Target: HMA domain-containing protein from Pseudomonadota

Target sequence: MATAAPADGSTYRLEVAGLACPFCAYGIEKRLNRIEGVERLETHIKEGAVVVAMKEGATLDEATAKRAVEEAGFTLNGFERESSGGSE

Starting binder sequence: GYTFRPIDWDLESAEEAKKAGKAKAIELDGGGLLMAAPVPADDDDDDDEALVVVYSGKTKDWVQTVISAEDADNEDVLKEVAAEAKEILS

Computed backbone of the complex, before any changes:
Amino acid sequence: MATAAPADGSTYRLEVAGLACPFCAYGIEKRLNRIEGVERLETHIKEGAVVVAMKEGATLDEATAKRAVEEAGFTLNGFERESSGGSE
Amino acid sequence: GYTFRPIDWDLESAEEAKKAGKAKAIELDGGGLLMAAPVPADDDDDDDEALVVVYSGKTKDWVQTVISAEDADNEDVLKEVAAEAKEILS
């Protein structure tokens, strides 16, 4: 049974080469959303980045992120966990 | 109604996508632009969706929404998407 309130999950910034249009970005988002534990995505097309927010207790490792991005046809150029609560 | 999400895109990139045949494009009043394309899918994805993006010439901002691929071929639906996007971007 789910807890009464959601807790903060971990957040990761993925830098993706070739992310230049929303039509391509959506394909990457679909693949990332299929990863277990993903709660929310924020796509920043001009920055070439996708921010992945994980559910409480879930983490995302670089190998999994890289595989998802490469299966979508793109290259993962950076992977960093965001340590402060600055998703805004 | 449609669920819109802002995106950080620009007209230069949109013109390149249009020239490349990546999306159909419809000019809107006030210098706006609507673009739509089927969502690229791997061979196991049978959901036929389309991404629609809308630019406002007044605000210079973009929003996007997802609709069915069937709806993306429907001019009345695209007019409704454009109208709702204009309201969001006003």
């Amino acid at each position: 049974m789910a807890t009464a309130a959601p807790a903060d999950g971990s957040t990761y910034r993925l830098e993706v080469a070739g992310l230049a249009c929303p039509f391509c970005a959506y394909g990457i988002e679909k693949r990332l959303n299929r990863i277990e534990g993903v709660e929310r995505l924020e796509t920043h097309i001009k920055e070439g980045a996708v921010v992945v927010a994980m559910k409480e207790g879930a983490t995302l490792d670089e190998a999994t992120a890289k595989r998802a991005v490469e299966e979508a046809g793109f290259t993962l150029n950076g992977f960093e966990r965001e340590s402060s609560g600055g998703s805004e | 109604g449609y669920t819109f999400r802002p995106i950080d895109w620009d007209l230069e990139s949109a013109e390149e996508a249009k020239k490349a045949g990546k999306a159909k494009a419809i000019e809107l009043d006030g210098g706006g632009l609507l673009m739509a394309a089927p969502v690229p899918a791997d061979d196991d994805d049978d959901d036929d969706e389309a991404l629609v993006v809308v630019y406002s010439g007044k605000t210079k901002d973009w929003v996007q929404t997802v609709i069915s691929a069937e709806d993306a071929d429907n001019e009345d639906v695209l007019k409704e998407v454009a109208a709702e996007a204009k309201e969001i971007l006003s």

All structures and binding outcomes here are computed predictions, and none has been tested by experiment.

## Candidate 1

True or false: p.Arg5Glu, p.Asp10Ala, p.Glu49Ile and p.Leu51Met change the starting binder's predicted binding very little.

Result: False; predicted binding deteriorates sharply. Originally, binder Arg5 forms a salt bridge with target Glu29, and binder Glu49 hydrogen-bonds to target Tyr26. The candidate has no reliable pose, but reversing one charge and removing another may undo both links.

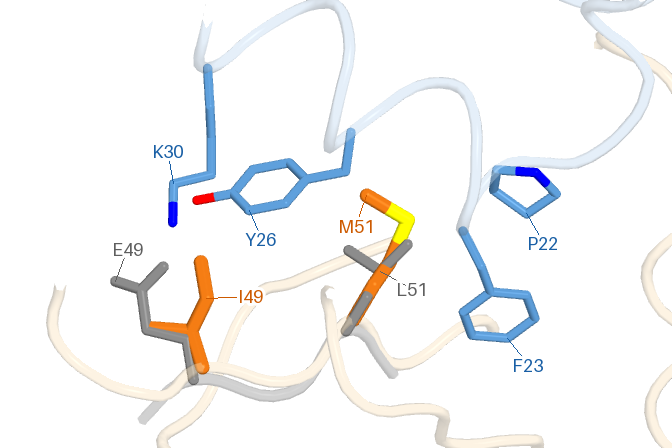
p.Leu51Met and p.Glu49Ile laid onto the starting pose (old side chains gray, new orange), with target Pro22, Phe23, Tyr26 and Lys30 in blue. Only one of the repeated predictions is pictured each time, with dashes for its possible hydrogen bonds; the text goes by what most predictions agree on, which may be fewer bonds.

## Candidate 2

Should I expect p.Ala37Val and p.Val66Thr to boost binding?

Result: No, expect a decline. Binder Val37 still meets target Phe23, but binder Ala23 loses that ring, and the new Thr66 only grazes target Tyr26. Extra bulk at 37 or polarity at 66 may spoil the strands' fit against these aromatics.

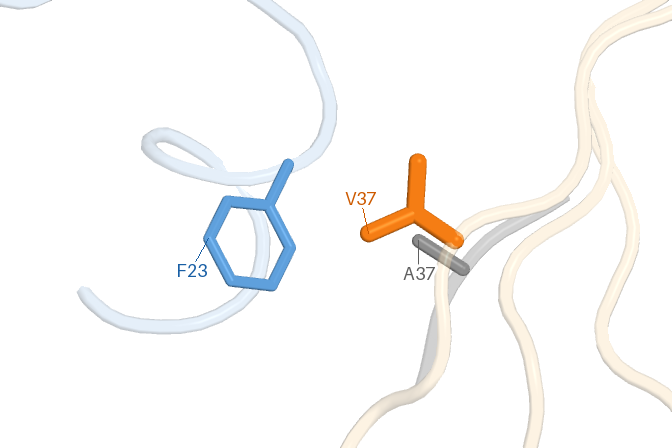
p.Ala37Val beside target Phe23.

## Candidate 3

Is the candidate with p.Arg5Tyr, p.Asp8Tyr, p.Trp9Gln and p.Asp10Tyr a stronger predicted binder?

Result: No, it is predicted to be far weaker. In the parent sequence, Asp8 hydrogen-bonds to the target backbone at Ile45 and Lys46, and Trp9 does so at Ala20. Rewriting this loop probably removes those anchors, though the new pose is uncertain.

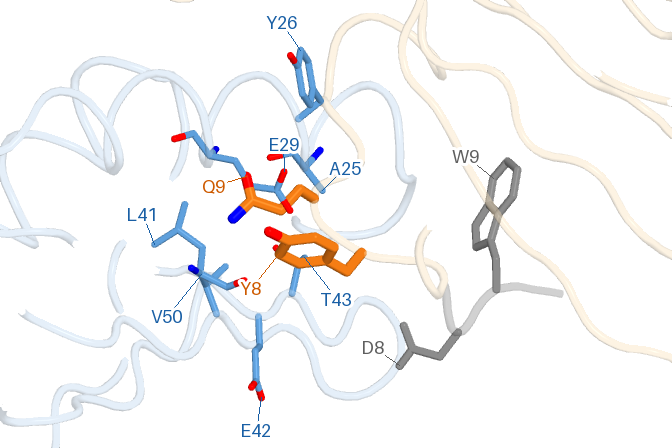
p.Trp9Gln and p.Asp8Tyr laid onto the parent pose, with target Ala25, Tyr26, Glu29 and Thr43.

## Candidate 4

True or false: p.Trp9Ile and p.Asp45Lys leave predicted binding much as it is.

Result: False; modelled binding falls steeply, with no dependable pose. Binder Asp45 has no steady contact to lose, whereas Trp9 covers target Cys21, Pro22 and Phe23. Isoleucine lacks both the broad ring and its hydrogen-bond donor, making it the likelier cause.

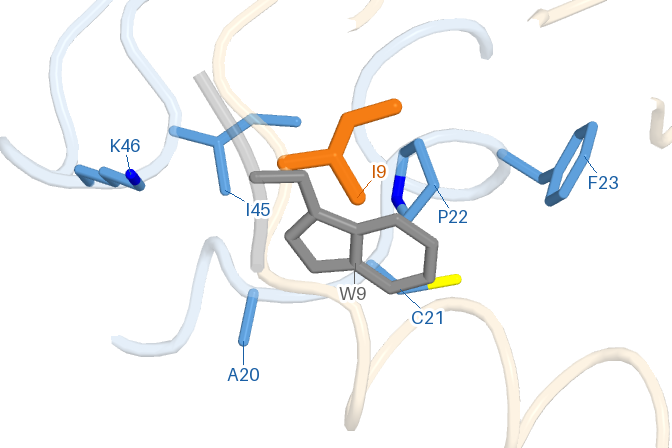
p.Trp9Ile near target Ala20, Cys21, Pro22 and Phe23.

## Candidate 5

Should I expect a boost from p.Asp8Leu, p.Asp10Tyr, p.Glu49Lys and p.Leu51Glu?

Result: No, expect a large decline. Binder Leu51 normally rests against target Pro22 and Phe23, where burying a charge should be costly, and leucine at binder position 8 offers no side-chain hydrogen bonds. Without a trustworthy pose, both explanations remain inferences.

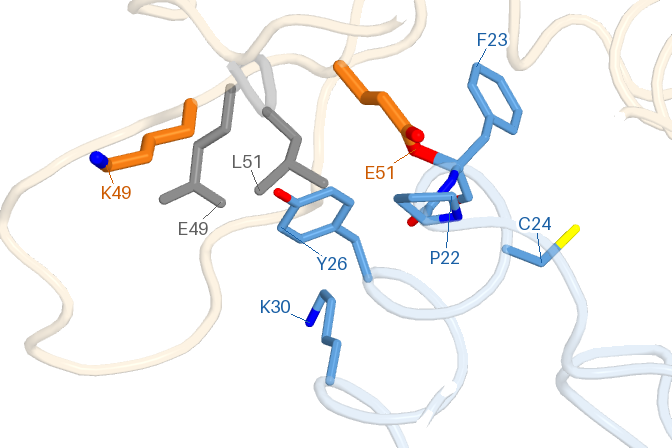
p.Leu51Glu and p.Glu49Lys near target Pro22, Phe23, Tyr26 and Lys30.

## Candidate 6

Do p.Ile7Phe, p.Asp10Glu, p.Ala23Trp and p.Val66Thr make a stronger predicted binder?

Result: No, a weaker one is predicted, and its placement is unclear. In the parent sequence, Ile7 touches target Pro22, and Ala23 touches target Phe23. Large rings may crowd these loop sites, while binder Thr66 again brings polarity toward target Tyr26.

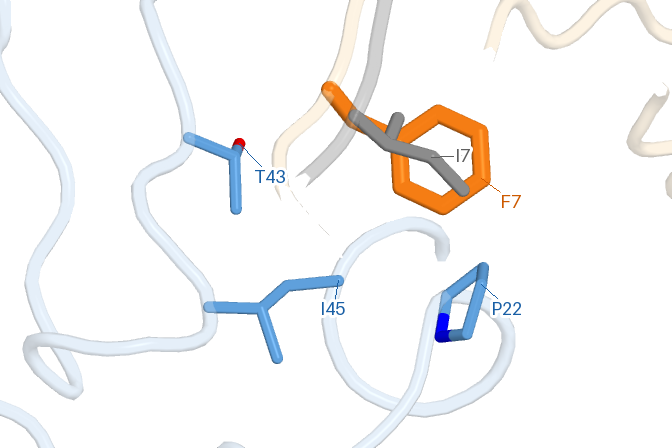
p.Ile7Phe near target Pro22, Thr43 and Ile45.

## Candidate 7

True or false: p.Asp10Tyr and p.Glu49Arg hardly alter predicted binding.

Result: False; predicted binding deteriorates greatly, leaving no credible pose. Binder Asp10 only brushes target Lys46, but Glu49 hydrogen-bonds to target Tyr26. Arginine may break that bond and repel nearby target Lys30, although the new tyrosine could also interfere.

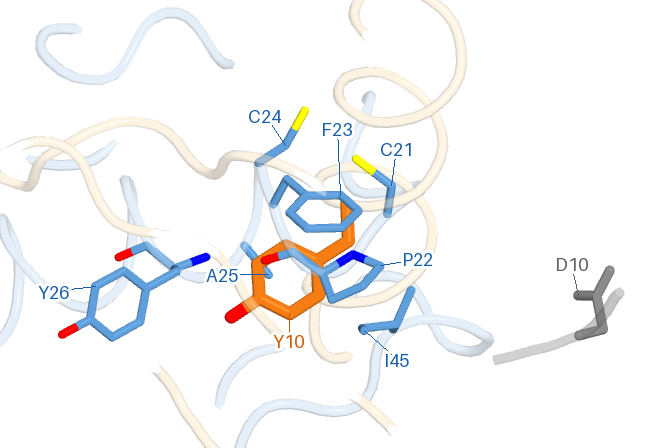
p.Asp10Tyr laid onto the parent pose, with target Cys21 through Tyr26 and Ile45.

## Candidate 8

Should I expect p.Glu15Lys and p.Gln64Arg to boost binding?

Result: Yes, a boost is predicted. Binder Gln64 scarcely reaches target Pro22, whereas the longer, positive Arg64 forms a salt bridge with target Glu29. This may outweigh binder Arg5 losing that same partner and Trp9 losing target Phe23. Binder position 15 has no steady contact either way. Both mutations enter the parent sequence.

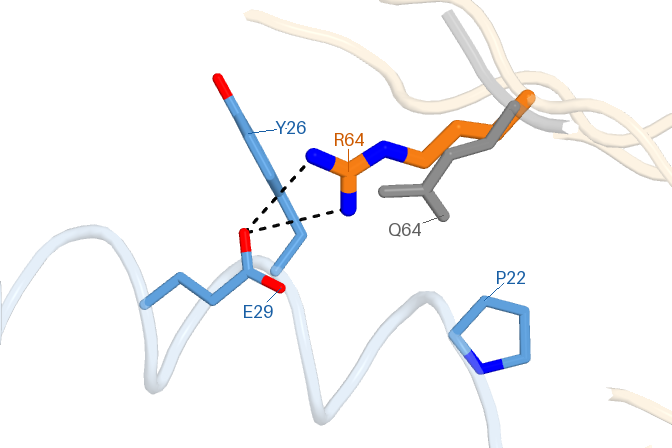
p.Gln64Arg with target Pro22, Tyr26 and Glu29.

## Candidate 9

Is the candidate with p.Ser13Glu and p.Ala17Tyr a stronger predicted binder?

Result: Yes, it is modelled as stronger. On the binder's first helix, Tyr17 reaches target Cys21 and Phe23, plausibly covering nonpolar surface beyond alanine's reach. Binder Trp9 also regains target Phe23, while position 13 still just skims target Ala20. Both mutations are kept.

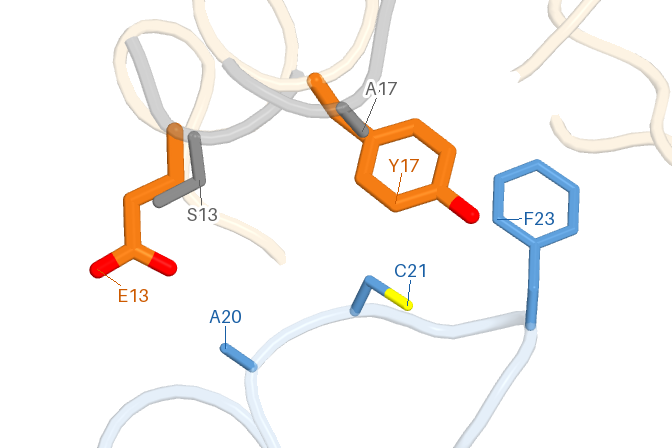
p.Ala17Tyr and p.Ser13Glu with target Ala20, Cys21 and Phe23.

## Candidate 10

True or false: p.Ile7Lys, p.Tyr17His, p.Pro40Glu and p.Arg64Gln make little difference to predicted binding.

Result: False; predicted binding deteriorates. Binder Lys7 takes over the bridge to target Glu29 from Arg64, but gives up isoleucine's packing against target Pro22. Binder His17 keeps tyrosine's partners, Glu40 pairs with target Arg31, and binder Asp42 shifts from there to target Lys30. The rearranged charges apparently cannot make up for what is lost.

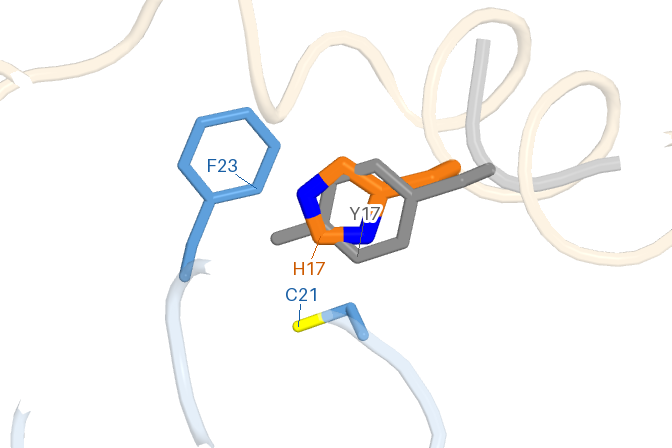
p.Tyr17His beside target Cys21 and Phe23.

## Candidate 11

Should I expect p.Trp9Leu and p.Tyr17Arg to strengthen binding?

Result: No, expect a steep decline. Both mutations remove binder rings that lie against target Cys21 and Phe23, and leucine cannot copy tryptophan's side-chain hydrogen bonding. No convincing pose emerges, but this patch seems to need aromatic cover.

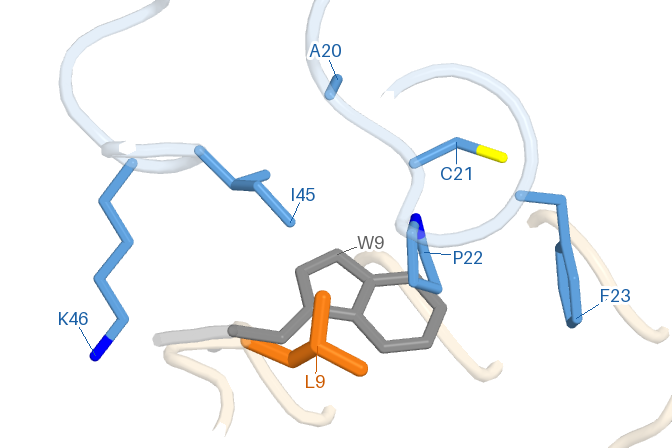
p.Trp9Leu near target Ala20, Cys21, Pro22 and Phe23.

## Candidate 12

Do p.Glu13Ser, p.Asp46Glu, p.Val81Ile and p.Lys86Leu give a stronger predicted binder?

Result: No, it is predicted to bind about as well. Binder position 46 loses salt bridges to target Lys30 and Arg34, and binder Asp42 loses target Arg31, suggesting that these loop pairings add little. Binder positions 13, 81 and 86 have little or no target contact. The parent sequence stays unchanged.

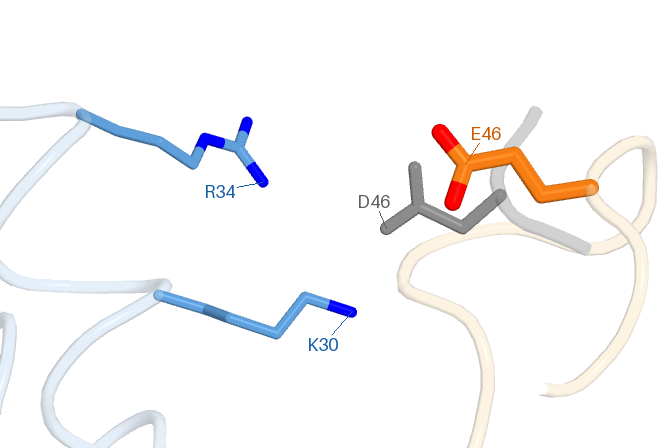
p.Asp46Glu with target Lys30 and Arg34.

## Candidate 13

True or false: p.Leu11Ile, p.Asp29Glu, p.Val39Ile and p.Asp71Asn change predicted binding very little.

Result: False; predicted binding improves. Binder Ile39 meets target Phe23 and Tyr26 as valine does, perhaps more snugly with its extra carbon, and binder Glu49 gains packing against that tyrosine. The other mutations make no steady contact but could contribute indirectly. All four are carried forward.

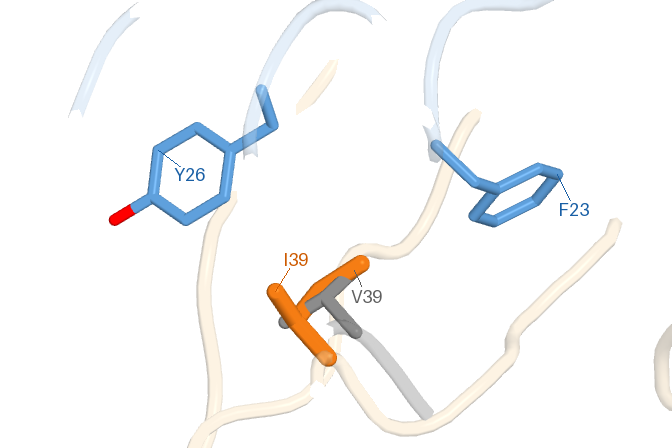
p.Val39Ile beside target Phe23 and Tyr26.

## Candidate 14

Should I expect a boost from p.Ile7Met, p.Ala36Val, p.Val53Phe and p.Arg64Lys?

Result: No, expect a large decline. In the parent sequence, Ile7 and Val53 sit against target Pro22, and Arg64 pairs with target Glu29. Phenylalanine may overfill the site and lysine may pair less well, but the pose is too uncertain to tell.

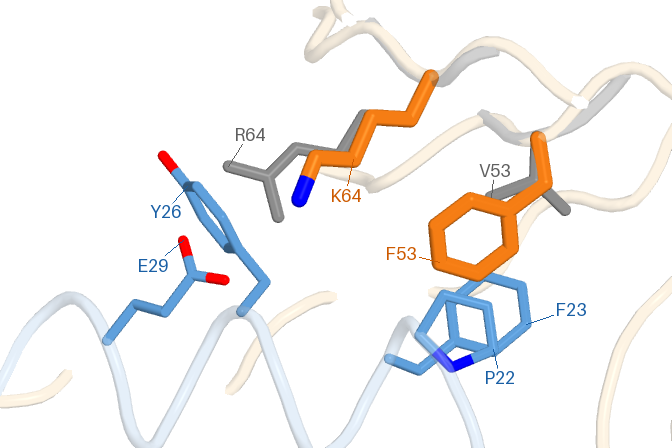
p.Val53Phe and p.Arg64Lys laid onto the parent pose, with target Pro22, Phe23, Tyr26 and Glu29.

## Candidate 15

Is the candidate with p.Asp8Leu, p.Ala37Phe, p.Ile39Val and p.Asp46Glu a stronger predicted binder?

Result: No, it is modelled as much weaker and cannot be placed reliably. Likely liabilities are the loss of binder Asp8's hydrogen bonds to the target backbone, and a bulky ring where binder Ala37 already touches target Phe23.

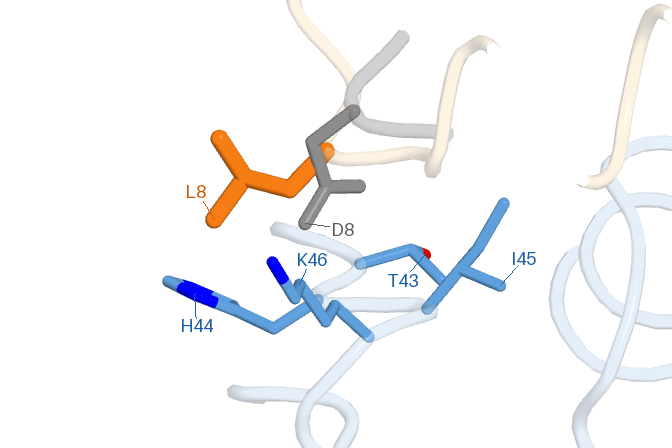
p.Asp8Leu with target Thr43, His44, Ile45 and Lys46.

## Candidate 16

True or false: p.Asp8Glu and p.Trp9Ile leave predicted binding nearly unchanged.

Result: False; computed binding drops sharply, with no settled pose. Binder Asp8 and Trp9 hold the target backbone at Ile45 and Lys46 and at Ala20, respectively. Lengthening one side chain and removing the other's ring probably disturbs both attachments.

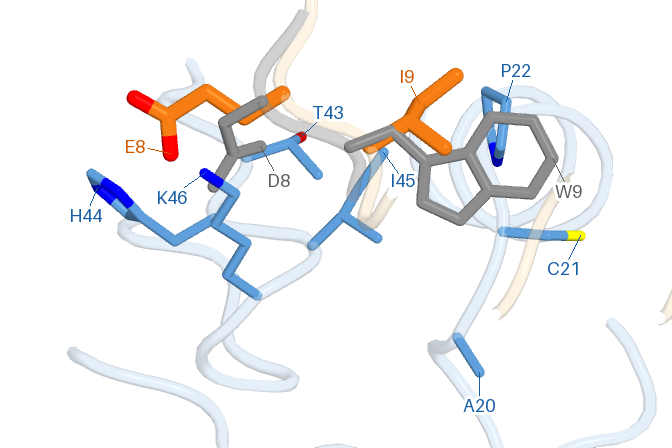
p.Asp8Glu and p.Trp9Ile laid onto the parent pose, with target Ala20 through Pro22 and Thr43 through Lys46.

## Candidate 17

Should I expect p.Arg5Glu, p.Gly32Ser, p.Pro38Lys and p.Lys86Leu to boost binding?

Result: Yes, a boost is predicted. None of these positions steadily touches the target before or after, so contacts do not explain the gain. Binder Arg5 may be replaceable now that Arg64 pairs with target Glu29. All four join the parent sequence.

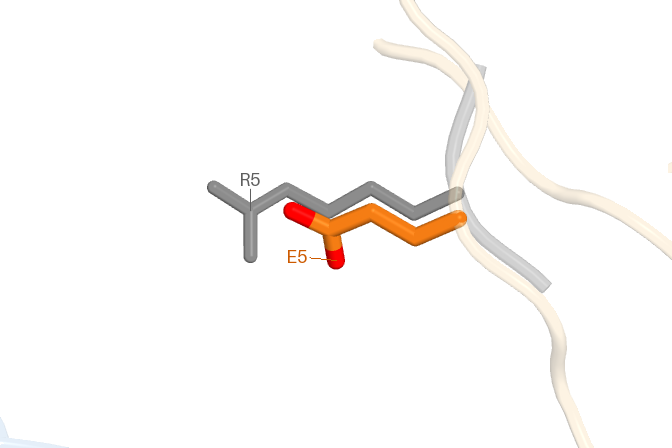
p.Arg5Glu, with no target residue close enough to draw.

## Candidate 18

Do p.Asp8Glu and p.Asp43Gln make a stronger predicted binder?

Result: No, a far weaker one is predicted. Binder Glu8 merely grazes target His44 and Ile45, losing aspartate's hydrogen bonds, and binder Trp9 loses its bond to target Ala20. Binder position 43 gives up only a faint touch on target Arg34, while binder Asp44 gains a bridge to target Arg31. Length, beyond charge alone, seems to matter at position 8.

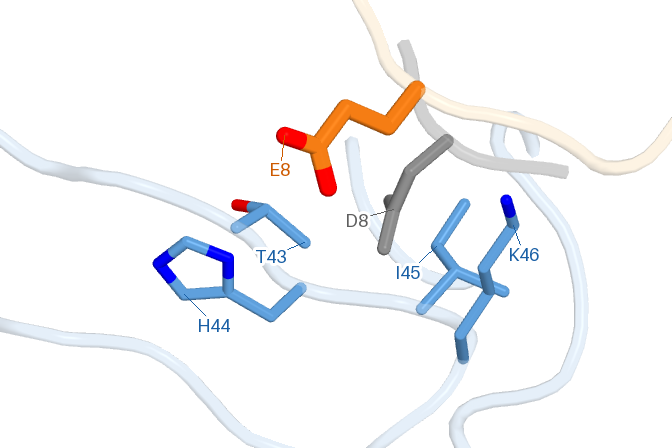
p.Asp8Glu with target Thr43, His44, Ile45 and Lys46.

## What the predictions favor

The best design combines the mutations of candidates 8, 9, 13 and 17, and is predicted to bind far better than the start.

Final binder sequence: GYTFEPIDWDIEEAKEYKKAGKAKAIELEGGSLLMAAKIPADDDDDDDEALVVVYSGKTKDWVRTVISAENADNEDVLKEVAAEALEILS

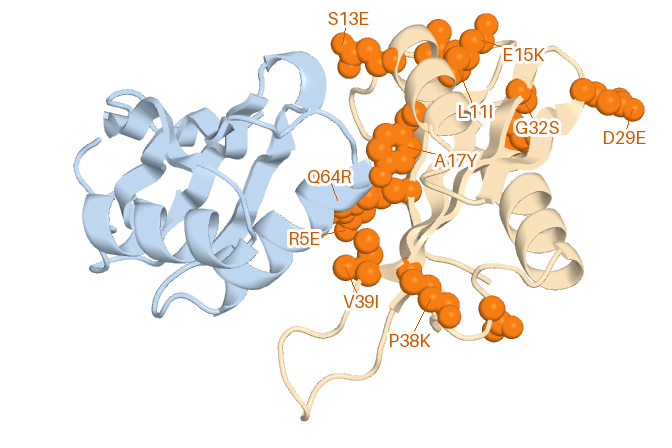
The final complex, with the target pale blue, the binder pale orange and side chains that differ from the start as orange spheres.

The predictions favor a binder loop with short, acidic Asp8 bonding to the target backbone at Ile45 and Lys46, and aromatic Trp9 bonding at Ala20. Every candidate replacing either fares far worse, though always alongside other mutations.

Around target Pro22, Phe23 and Tyr26, they favor closely fitted, largely nonpolar binder side chains: small Ala23 and Ala37, aliphatic Ile7, Ile39, Leu51, Val53 and Val66, and aromatic Tyr17. Complementary charges border this patch, with binder Arg64 facing target Glu29, and binder Glu49 engaging target Tyr26 and Lys30. Loop salt bridges to target Arg31 and Arg34 appear less important.

As far as grouped mutations can show, the predictions argue against large rings at binder positions 7, 23, 37 and 53, polar or charged groups at 7, 51 and 66, and a positive charge at 49.